# Mutating a nanobody against a DUF6966 domain-containing protein

The target is a DUF6966 domain-containing protein from Microbacterium hydrothermale.

Target sequence: MVTRPDEAARNRGAFVTVARSLAQFLRDHDEKRWSGSIATLAERAEAAGDGDDIRQVASQTLRLFGGMGSLNDVMLPVDGSYPREVNARLDALTSELYTAAHALIPSR

Starting nanobody: QVQLQESGGGLVQAGGSLRLSCAASGNIGRIKSMGWYRQAPGKEREFVAAIYYFRPPEYADSVKGRFTISRDNAKNTVYLQMNSLKPEDTAVYYCASGLTQYWGQGTQVTVSS

The two are predicted to dock like this:
């Protein structure tokens, strides 16, 4: 039991916030497939109770980063190119989601 | 598109080391993850290692602790440092990119006892 109840609530809130931000950013750039998957995870995390429900959401989120061709490799085109500013923002949000998901799974 | 060119294979005695290189060219601004697969005669191609932007590198259990994947972003080149080589590491090693799913022609690694 390494996570206190108030810390667990903060971690859950941080996860929901970043997942919604990433989902909205992807949707705004017409990446609807990944956006939908992440938005669903955010909704489930917000509705989840403590314990196994939130850990299941975290585990499912981490599987989105599994291997080559996964969420790790998504890039956003704008007018036929891949602008640095847009894709740096994507990378930051994606990295934050990865970290937030791990925070929901106690390492012990 | 994207072209991948492997190099660095060869013949080495068991216990030895080799360093494989994979140089990416073409529309390389789209490459995030890169990795290595290998295929021995009569066997299926198997995953060896992958390198990513923000998650830790991934390794097959059979090579953990012996192989190290690394990346030089300035050269758009990925390396596989192979130490403590064993005869069962004998295979053609292929570079792959997650975005394009391209395979190079491969580089032969032969480990003699």
């Amino acid at each position: 039991m390494v996570t206190r109840p108030d810390e667990a609530a903060r971690n859950r809130g941080a996860f929901v916030t970043v997942a919604r931000s990433l989902a909205q950013f992807l949707r705004d750039h017409d990446e609807k497939r990944w956006s939908g998957s992440i938005a669903t995870l955010a909704e489930r995390a917000e509705a989840a109770g403590d314990g196994d429900d939130i850990r299941q959401v975290a585990s499912q989120t981490l599987r989105l980063f599994g291997g080559m061709g996964s969420l790790n490799d998504v890039m956003l085109p704008v007018d036929g190119s891949y602008p640095r500013e847009v894709n740096a923002r994507l990378d930051a949000l994606t990295s934050e989601l990865y970290t937030a998901a791990h925070a929901l799974i106690p390492s012990r | 598109q994207v072209q991948l060119q492997e190099s660095g294979g060869g013949l080495v005695q068991a216990g030895g080391s080799l360093r494989l290189s994979c140089a990416a060219s073409g529309n390389i601004g789209r490459i995030k993850s890169m990795g290595w697969y290998r295929q021995a005669p009569g066997k299926e191609r198997e995953f060896v290692a992958a390198i990513y932007y923000f998650r830790p590198p991934e390794y097959a259990d059979s090579v953990k602790g012996r192989f190290t994947i690394s990346r030089d972003n300035a050269k758009n080149t990925v390396y596989l440092q192979m130490n403590s080589l064993k005869p069962e590491d004998t295979a053609v090693y292929y570079c792959a990119s997650g975005l394009t799913q391209y395979w190079g022609q491969g580089t032969q690694v032969t480990v003699s006892s």

Every structure and binding outcome here is computed rather than measured.

## The CDR1 and CDR2 loops

Round 1. Does combining R30I in CDR1 with R55P in CDR2 help or hurt the starting binder?

Prediction: It hurts. At the start, binder Arg30 rests against target Tyr82, while binder Arg55 touches target Tyr98 and hydrogen-bonds to the backbone of target Phe65. The variant cannot be placed reliably on the target. Proline cannot donate that hydrogen bond and may distort the loop, but this round does not separate the two mutations. The starting design remains the current lead.

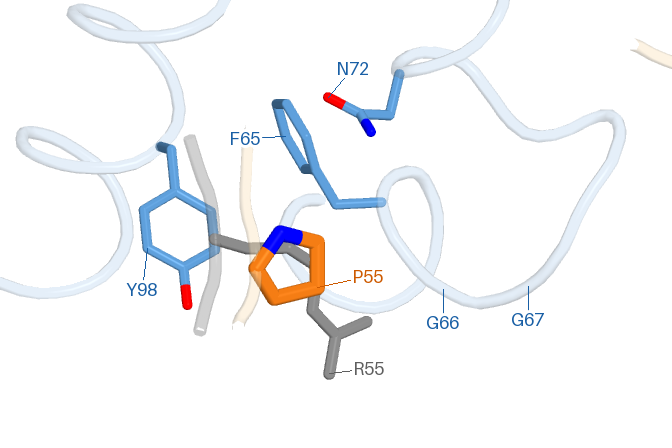
R55P near target Phe65, Gly66 and Tyr98, with the old side chain in gray, the new one in orange and target residues in blue. Dashes in these pictures mark polar contacts in a single prediction; the discussion ignores those that don't recur across predictions.

Round 2. Can you tell whether Y52F, in CDR2, compromises binding?

Prediction: Binding is expected to stay intact, at about the same level. Binder Tyr52 lies against target Gly67, Met68 and Asn72, and phenylalanine keeps those contacts. The hydroxyl it lacks seems to add little here. With nothing gained, the mutation is dropped.

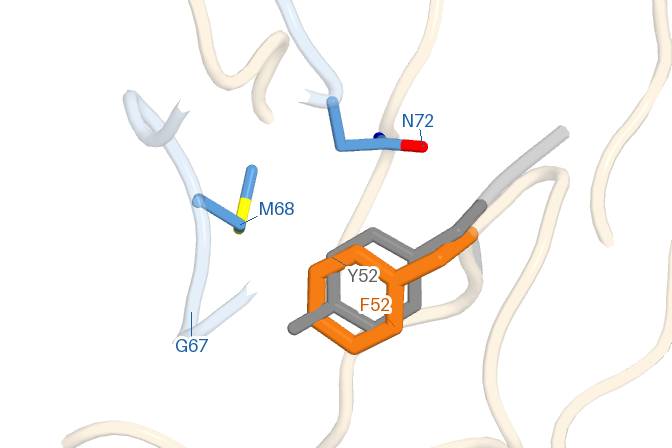
Y52F beside target Gly67, Met68 and Asn72.

Round 3. Does the variant with Y53R and F54L, both in CDR2, bind more tightly than the current lead?

Prediction: Yes, it is modelled to bind more tightly. Binder Tyr53 only grazes target Asp91, whereas Arg53 lies against it and hydrogen-bonds to target Thr94 and Ser95. A long, positive hydrogen-bond donor plausibly suits this acidic, polar stretch of helix.

Binder Phe54 contacts target Phe65, Thr94 and Ser95. Its leucine replacement meets target Phe65, Ser95 and Tyr98, and bonds to that tyrosine through its own backbone. Binder Arg55 trades its hydrogen bond to target Phe65 for contact with target Gly66, binder Arg30 leaves target Tyr82, and binder Tyr52 leaves target Asn72. This round cannot divide the credit, and both mutations enter the current lead.

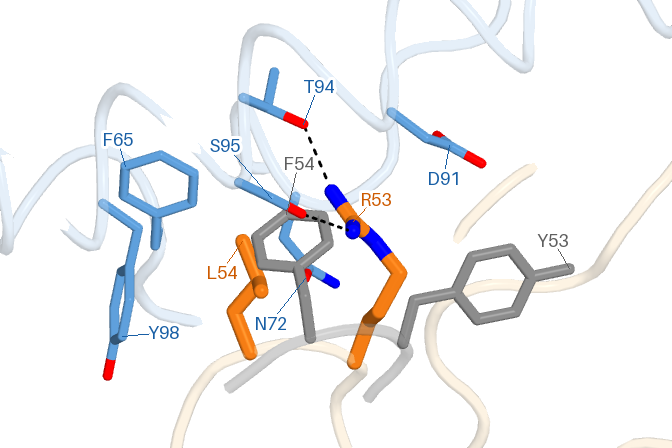
Y53R and F54L with target Phe65, Asp91, Thr94, Ser95 and Tyr98.

Round 4. Does Y52F help or hurt now that its CDR2 neighbours have changed?

Prediction: Neither. Binder Tyr52 touches target Gly67 and Met68, while phenylalanine keeps only the glycine contact. Elsewhere, binder Asn27 gains a hydrogen bond to the backbone of target Gly80. Either ring appears adequate in this setting, and the current lead keeps Tyr52.

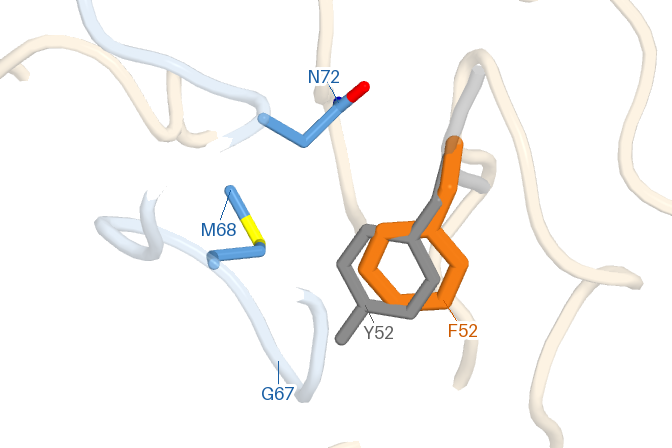
Y52F with target Gly67, Met68 and Asn72.

## Binder residues facing the target's Phe65 to Asp73 stretch

Round 5. Would you say that S33H, in CDR1, compromises binding?

Prediction: Yes, modelled binding is severely compromised. Binder Ser33 hydrogen-bonds to Asp73, in a target loop, through both its backbone and its side chain. With histidine, no dependable binding position emerges. A small hydroxyl can sit close to a carboxylate, and the larger ring probably cannot fit the same space. Ser33 stays.

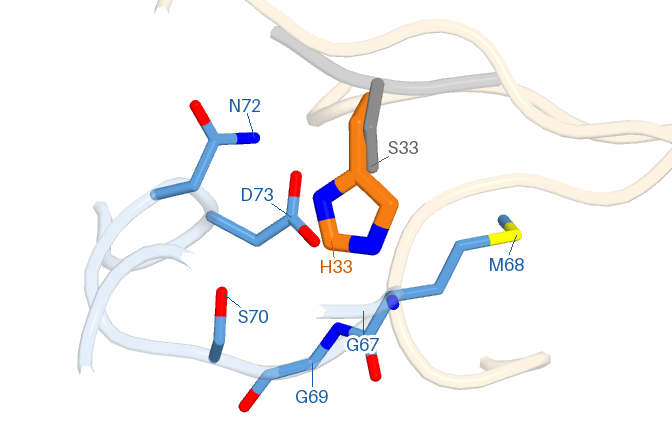
S33H, with the variant laid onto the earlier design's pose, near target Met68, Asn72 and Asp73.

Round 6. Does the CDR2 variant R55M bind more tightly than the current lead?

Prediction: No, it is expected to bind about as tightly. Binder Arg55 touches target Gly66, while methionine lies against target Phe65 and Tyr98. A flexible, nonpolar chain is a reasonable partner for those rings, and the even result suggests that the position needs no positive charge. The mutation is not carried forward.

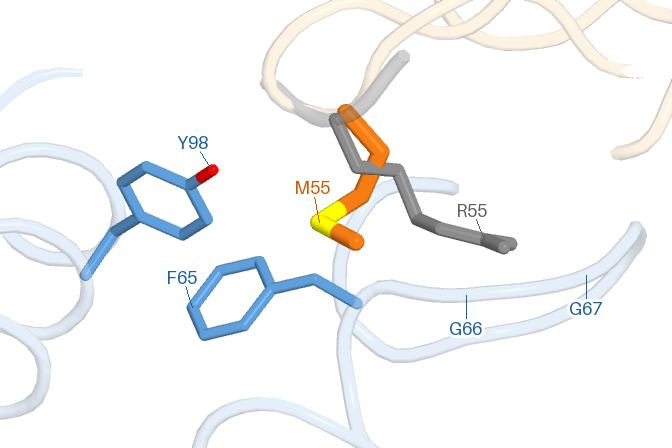
R55M beside target Phe65, Gly66 and Tyr98.

Round 7. Does pairing S33R with M34Y in CDR1 help or hurt?

Prediction: It hurts a great deal. In the current lead, binder Ser33 bonds to target Asp73, and binder Met34 only brushes target Met68. The variant finds no convincing fit. Arginine might seem a natural partner for aspartate, but it may be too large here, like histidine. The new tyrosine could also disturb the nanobody's own packing, so the cause is unresolved. Neither mutation is kept.

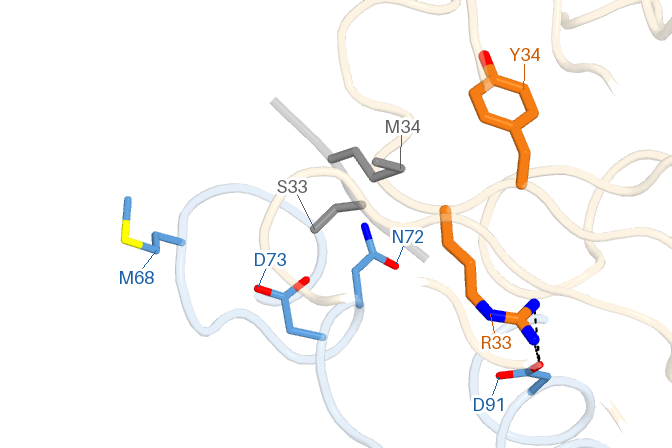
S33R and M34Y with target Met68, Asn72, Asp73 and Asp91.

Round 8. Can you tell whether G35K, at the end of CDR1, compromises binding?

Prediction: Yes, binding is expected to weaken. Binder Gly35 makes only glancing contact with target Met68, and the lysine variant's placement is uncertain. Glycine may leave room for that nonpolar methionine, which a long, charged chain would crowd, though the contacts do not establish this. The current lead is unchanged.

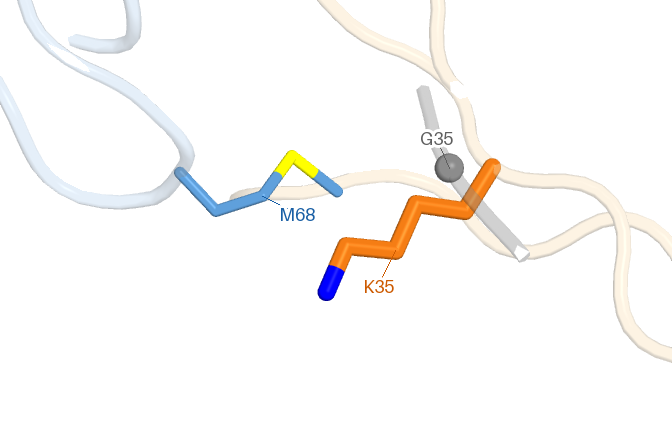
G35K next to target Met68.

## CDR2 and the target's helices

Round 9. Does the R53G variant bind more tightly than the current lead?

Prediction: No, it is computed to bind far less tightly. Glycine removes the side chain with which binder Arg53 reaches target Asp91, Thr94 and Ser95, and the complex is no longer well defined. Because this mutation comes alone, it supports the view that these polar contacts anchor the current lead. Arg53 is retained.

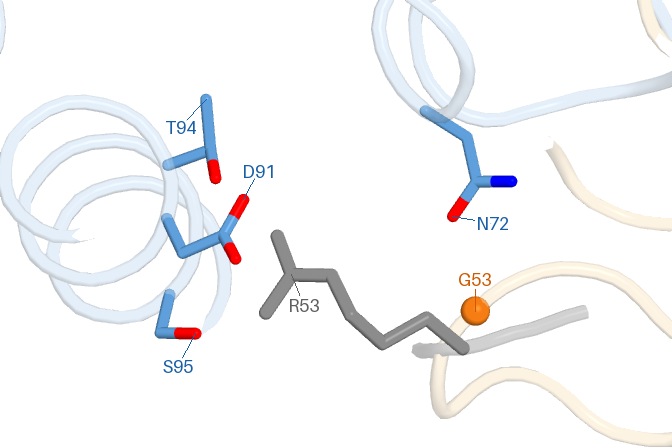
R53G, with the variant overlaid on the earlier design's pose, beside target Asp91, Thr94 and Ser95.

Round 10. Does making Y52F and L54F together help or hurt?

Prediction: It hurts. Binder Tyr52 sits against target Gly67 and Met68, and binder Leu54 against target Phe65, Ser95 and Tyr98. The variant yields no trustworthy arrangement to compare. Since Y52F alone is neutral on this same design, suspicion falls on L54F or the combination. Phenylalanine fits at position 54 in the starting binder, so any problem with it probably depends on neighbours such as Arg53. Both mutations are discarded.

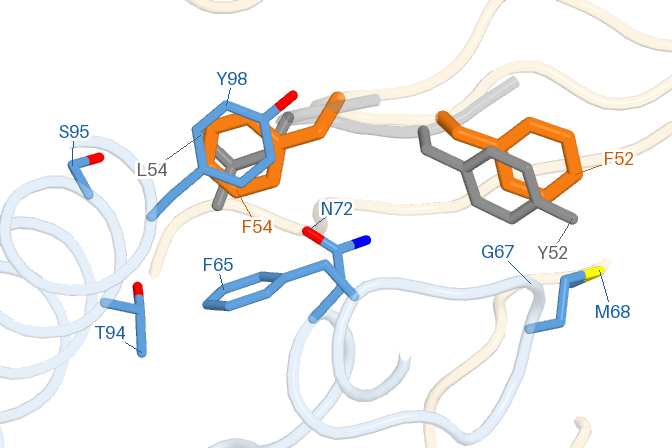
Y52F and L54F with target Phe65, Gly67, Met68, Ser95 and Tyr98.

Round 11. Would you say that R53Y, which restores the starting residue, compromises binding?

Prediction: Yes, computed binding falls sharply. Tyrosine is unlikely to reproduce the hydrogen bonds from binder Arg53 to target Thr94 and Ser95, and it offers no charge to target Asp91. The variant cannot be positioned with confidence. The starting binder does dock with Tyr53 beside Phe54, which again suggests that positions 53 and 54 depend on each other. The current lead keeps Arg53 and Leu54.

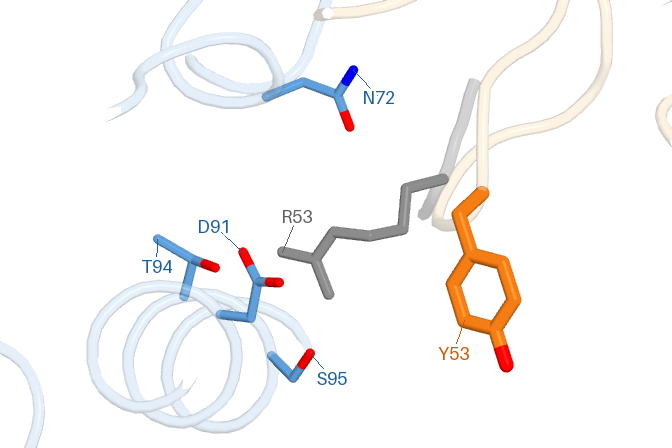
R53Y, with the variant placed on the earlier design's pose, near target Asp91, Thr94 and Ser95.

## CDR3 and the flanking positions of CDR1 and CDR2

Round 12. Does the CDR3 variant carrying S97R and G98W bind more tightly than the current lead?

Prediction: No, its modelled binding is much weaker. Binder Ser97 and Gly98 both skim target Met68, and the glycine also lies lightly by target Gly69 and Asp73. With arginine and tryptophan, the binder has no clear resting place. Light contact need not mean spare room, and either large side chain could obstruct the target loop. Neither is adopted.

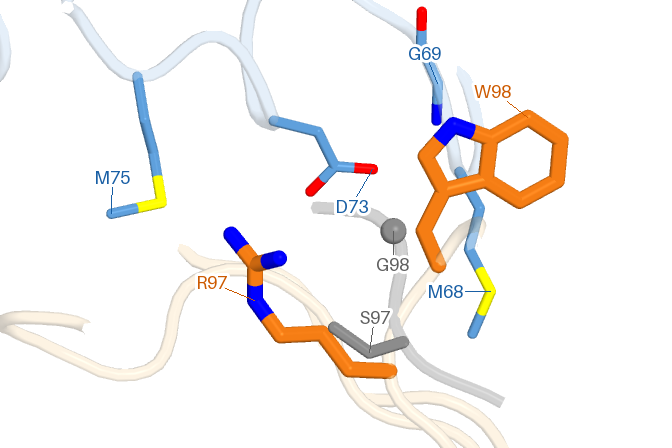
S97R and G98W with target Met68, Gly69, Asp73 and Met75.

Round 13. Does G29Y, in CDR1, help or hurt?

Prediction: It helps. Binder Gly29 hardly reaches target Met75. Tyrosine lies against target Met75, Arg84 and Asn87 and hydrogen-bonds to target Asp91. There seems to be open space here for a ring with a polar tip.

Binder Asn27 also gains contact with target Tyr82 and a hydrogen bond to the backbone of target Gly80. Meanwhile, binder Lys32 loses touch with target Met75, as does binder Ala50 with target Met68. G29Y joins the current lead.

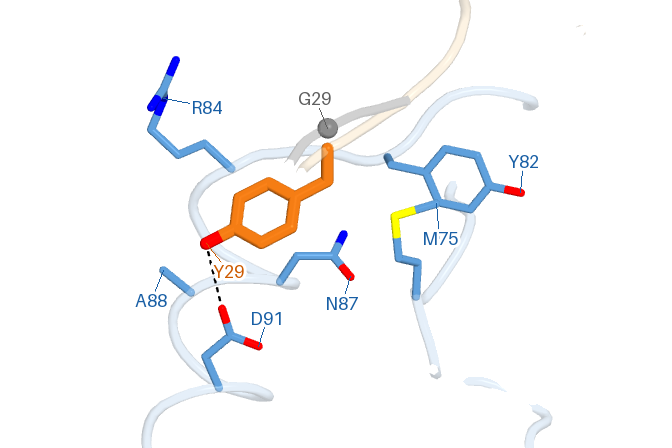
G29Y among target Met75, Arg84, Asn87 and Asp91.

Round 14. Can you tell whether R55Y, in CDR2, compromises binding?

Prediction: It doesn't; it strengthens modelled binding. In the current lead, binder Arg55 touches target Phe65 and Gly66. Tyrosine keeps these contacts and adds target Leu62. Its broad ring may cover this nonpolar patch better than arginine or methionine does.

Nearby, binder Ala50 regains target Met68, binder Tyr52 hydrogen-bonds to the backbone of target Gly67, and the backbone of binder Leu54 bonds to target Asn72. In CDR1, Asn27 loses its contacts with target Gly80 and Tyr82, and Ile28 leaves target Met75. The benefit may therefore involve a better seating of CDR2 as a whole. R55Y is carried forward.

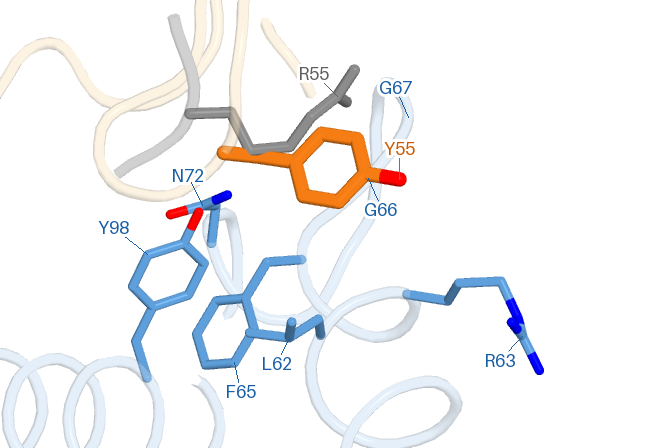
R55Y beside target Leu62, Phe65 and Gly66.

Round 15. Does the variant with Y55W in CDR2 and G98M in CDR3 bind more tightly than the current lead?

Prediction: No, it is expected to bind less tightly. Tryptophan keeps the contacts of binder Tyr55 and adds target Arg63. Binder Gly98 by now has a backbone-to-backbone hydrogen bond with target Gly69, which methionine exchanges for packing against target Met68, Gly69 and Asp73.

Binder Lys32 and Ser33 pick up target Met75 and Met68, respectively, but binder Ala50 loses target Met68 and binder Tyr52 loses its bond to target Gly67. The extra packing apparently fails to repay the lost hydrogen bonds, although neither mutation can be blamed separately. Both are dropped.

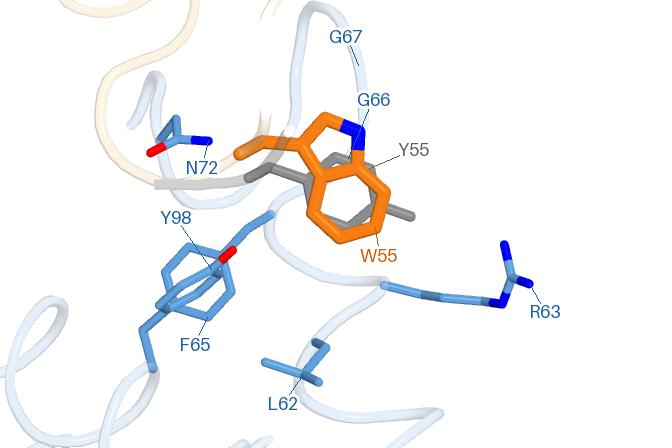
Y55W with target Leu62, Arg63, Phe65 and Gly66.

Round 16. Does G98R, in CDR3, help or hurt on its own?

Prediction: It hurts badly. The backbone bond between binder Gly98 and target Gly69 disappears, and arginine merely brushes target Met68. Binder Ser33 loses its backbone bond to target Asp73, while binder Lys32 and Ala50 part from target Asn72 and Met68, respectively.

New contacts from binder Tyr29, Lys32 and Tyr55 to target Ala88, Met75 and Gly67, in that order, do not compensate. Each variant that enlarges binder position 98 fares worse, which suggests that glycine lets the target loop come close. Gly98 stays.

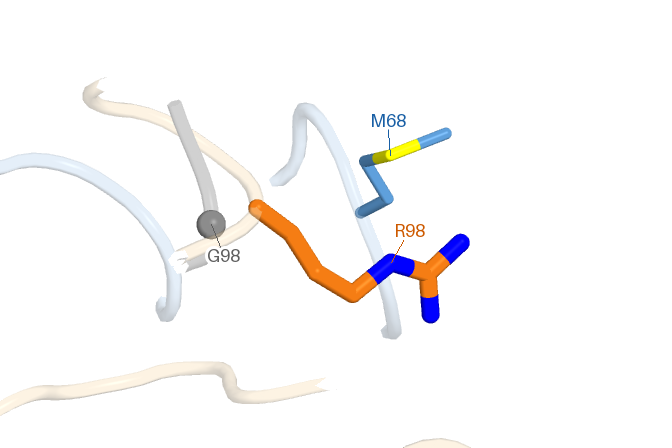
G98R near target Met68, with the old binder laid onto the new pose.

Round 17. Would you say that Y29S plus S33D, both in CDR1, compromises binding?

Prediction: Yes, a large loss is expected. In the current lead, binder Tyr29 hydrogen-bonds to target Asp91 and to the backbone of target Asn87 and Ala88, while binder Ser33 holds target Asp73. No reliable complex emerges for the variant. Serine is probably too short to replace the tyrosine, and aspartate would put a negative charge beside target Asp73. Either could explain the loss, and neither is kept.

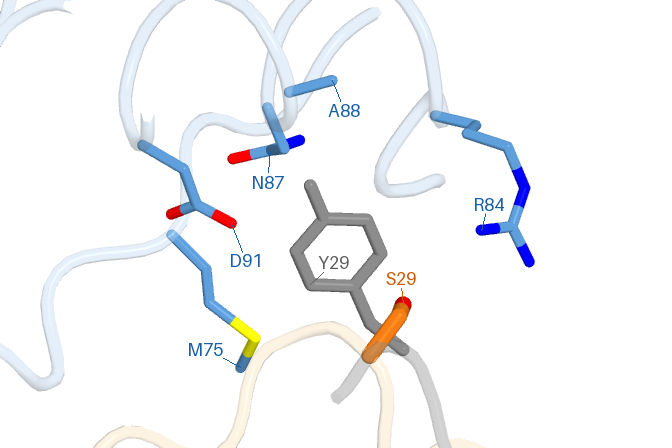
Y29S, with the variant superimposed on the earlier design's pose, near target Asn87, Ala88 and Asp91.

Round 18. Does the variant with R30I in CDR1 and L99N in CDR3 bind more tightly than the current lead?

Prediction: Yes, it is computed to bind more tightly. Binder Arg30 has no lasting partner on the target, whereas isoleucine settles against target Met75 and Tyr82, a plausible home for a nonpolar side chain. Binder Leu99 rests on target Met75, but asparagine only skims target Asp73 and Met75. Binder Arg53 also loses a salt bridge to target Asp91.

Isoleucine may take over the leucine's job of covering the methionine, but neither mutation is tested alone. The result also hints that proline is the difficulty in round 1, although the surrounding sequence differs. Both mutations are kept.

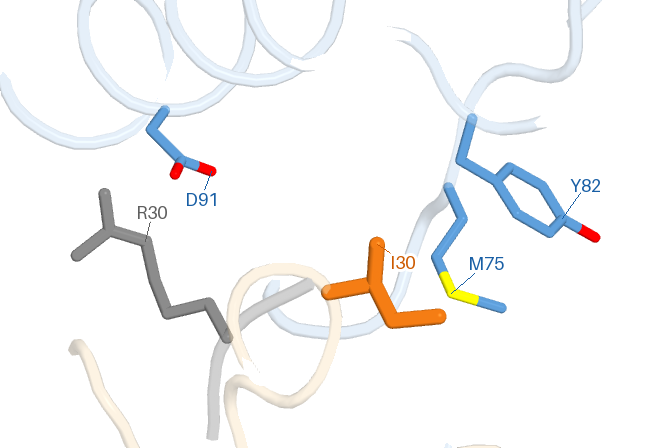
R30I with target Met75, Tyr82 and Asp91.

## The whole interface

The best design overall is the round 18 variant, which carries G29Y, R30I, Y53R, F54L, R55Y and L99N. It is predicted to bind far better than the starting nanobody, and its interface is modelled with confidence.

Final nanobody: QVQLQESGGGLVQAGGSLRLSCAASGNIYIIKSMGWYRQAPGKEREFVAAIYRLYPPEYADSVKGRFTISRDNAKNTVYLQMNSLKPEDTAVYYCASGNTQYWGQGTQVTVSS

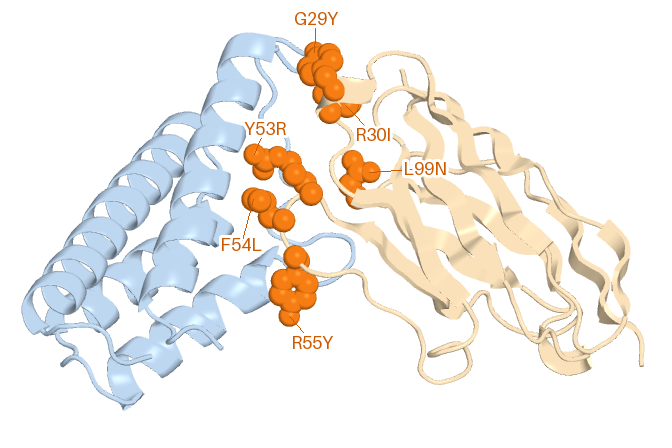
The whole final complex, with the target in pale blue, the binder in pale orange and side chains that differ from the start as orange spheres.

What does this target want from a binder? In CDR2, the predictions favor a long, positive hydrogen-bond donor, Arg53, against target Asp91, Thr94 and Ser95. It goes with an aliphatic Leu54 against target Phe65 and Tyr98, and an aromatic Tyr55 over target Leu62, Phe65 and Gly66. Binder position 52 accepts either tyrosine or phenylalanine beside target Gly67, though that comparison precedes the hydrogen bond that Tyr52 makes in the final design.

In CDR1, they favor small, polar Ser33 at target Asp73 and a ring with a polar tip, Tyr29, which ends up against target Arg84 and bonded to the backbone of target Tyr82. Nonpolar Ile30 at target Met75 and Tyr82 is favored in company with binder Asn99. Binder Lys32 forms a salt bridge with target Asp91, and binder Tyr37 and Ala50 meet target Met68, but no round tests these positions.

In CDR3, the predictions favor keeping Gly98, whose backbone pairs with target Gly69. They argue against bulky or charged replacements at binder positions 33, 35 and 98, along the target loop from Met68 to Asp73, and against breaking up the binder's pairing of Arg53 with Leu54.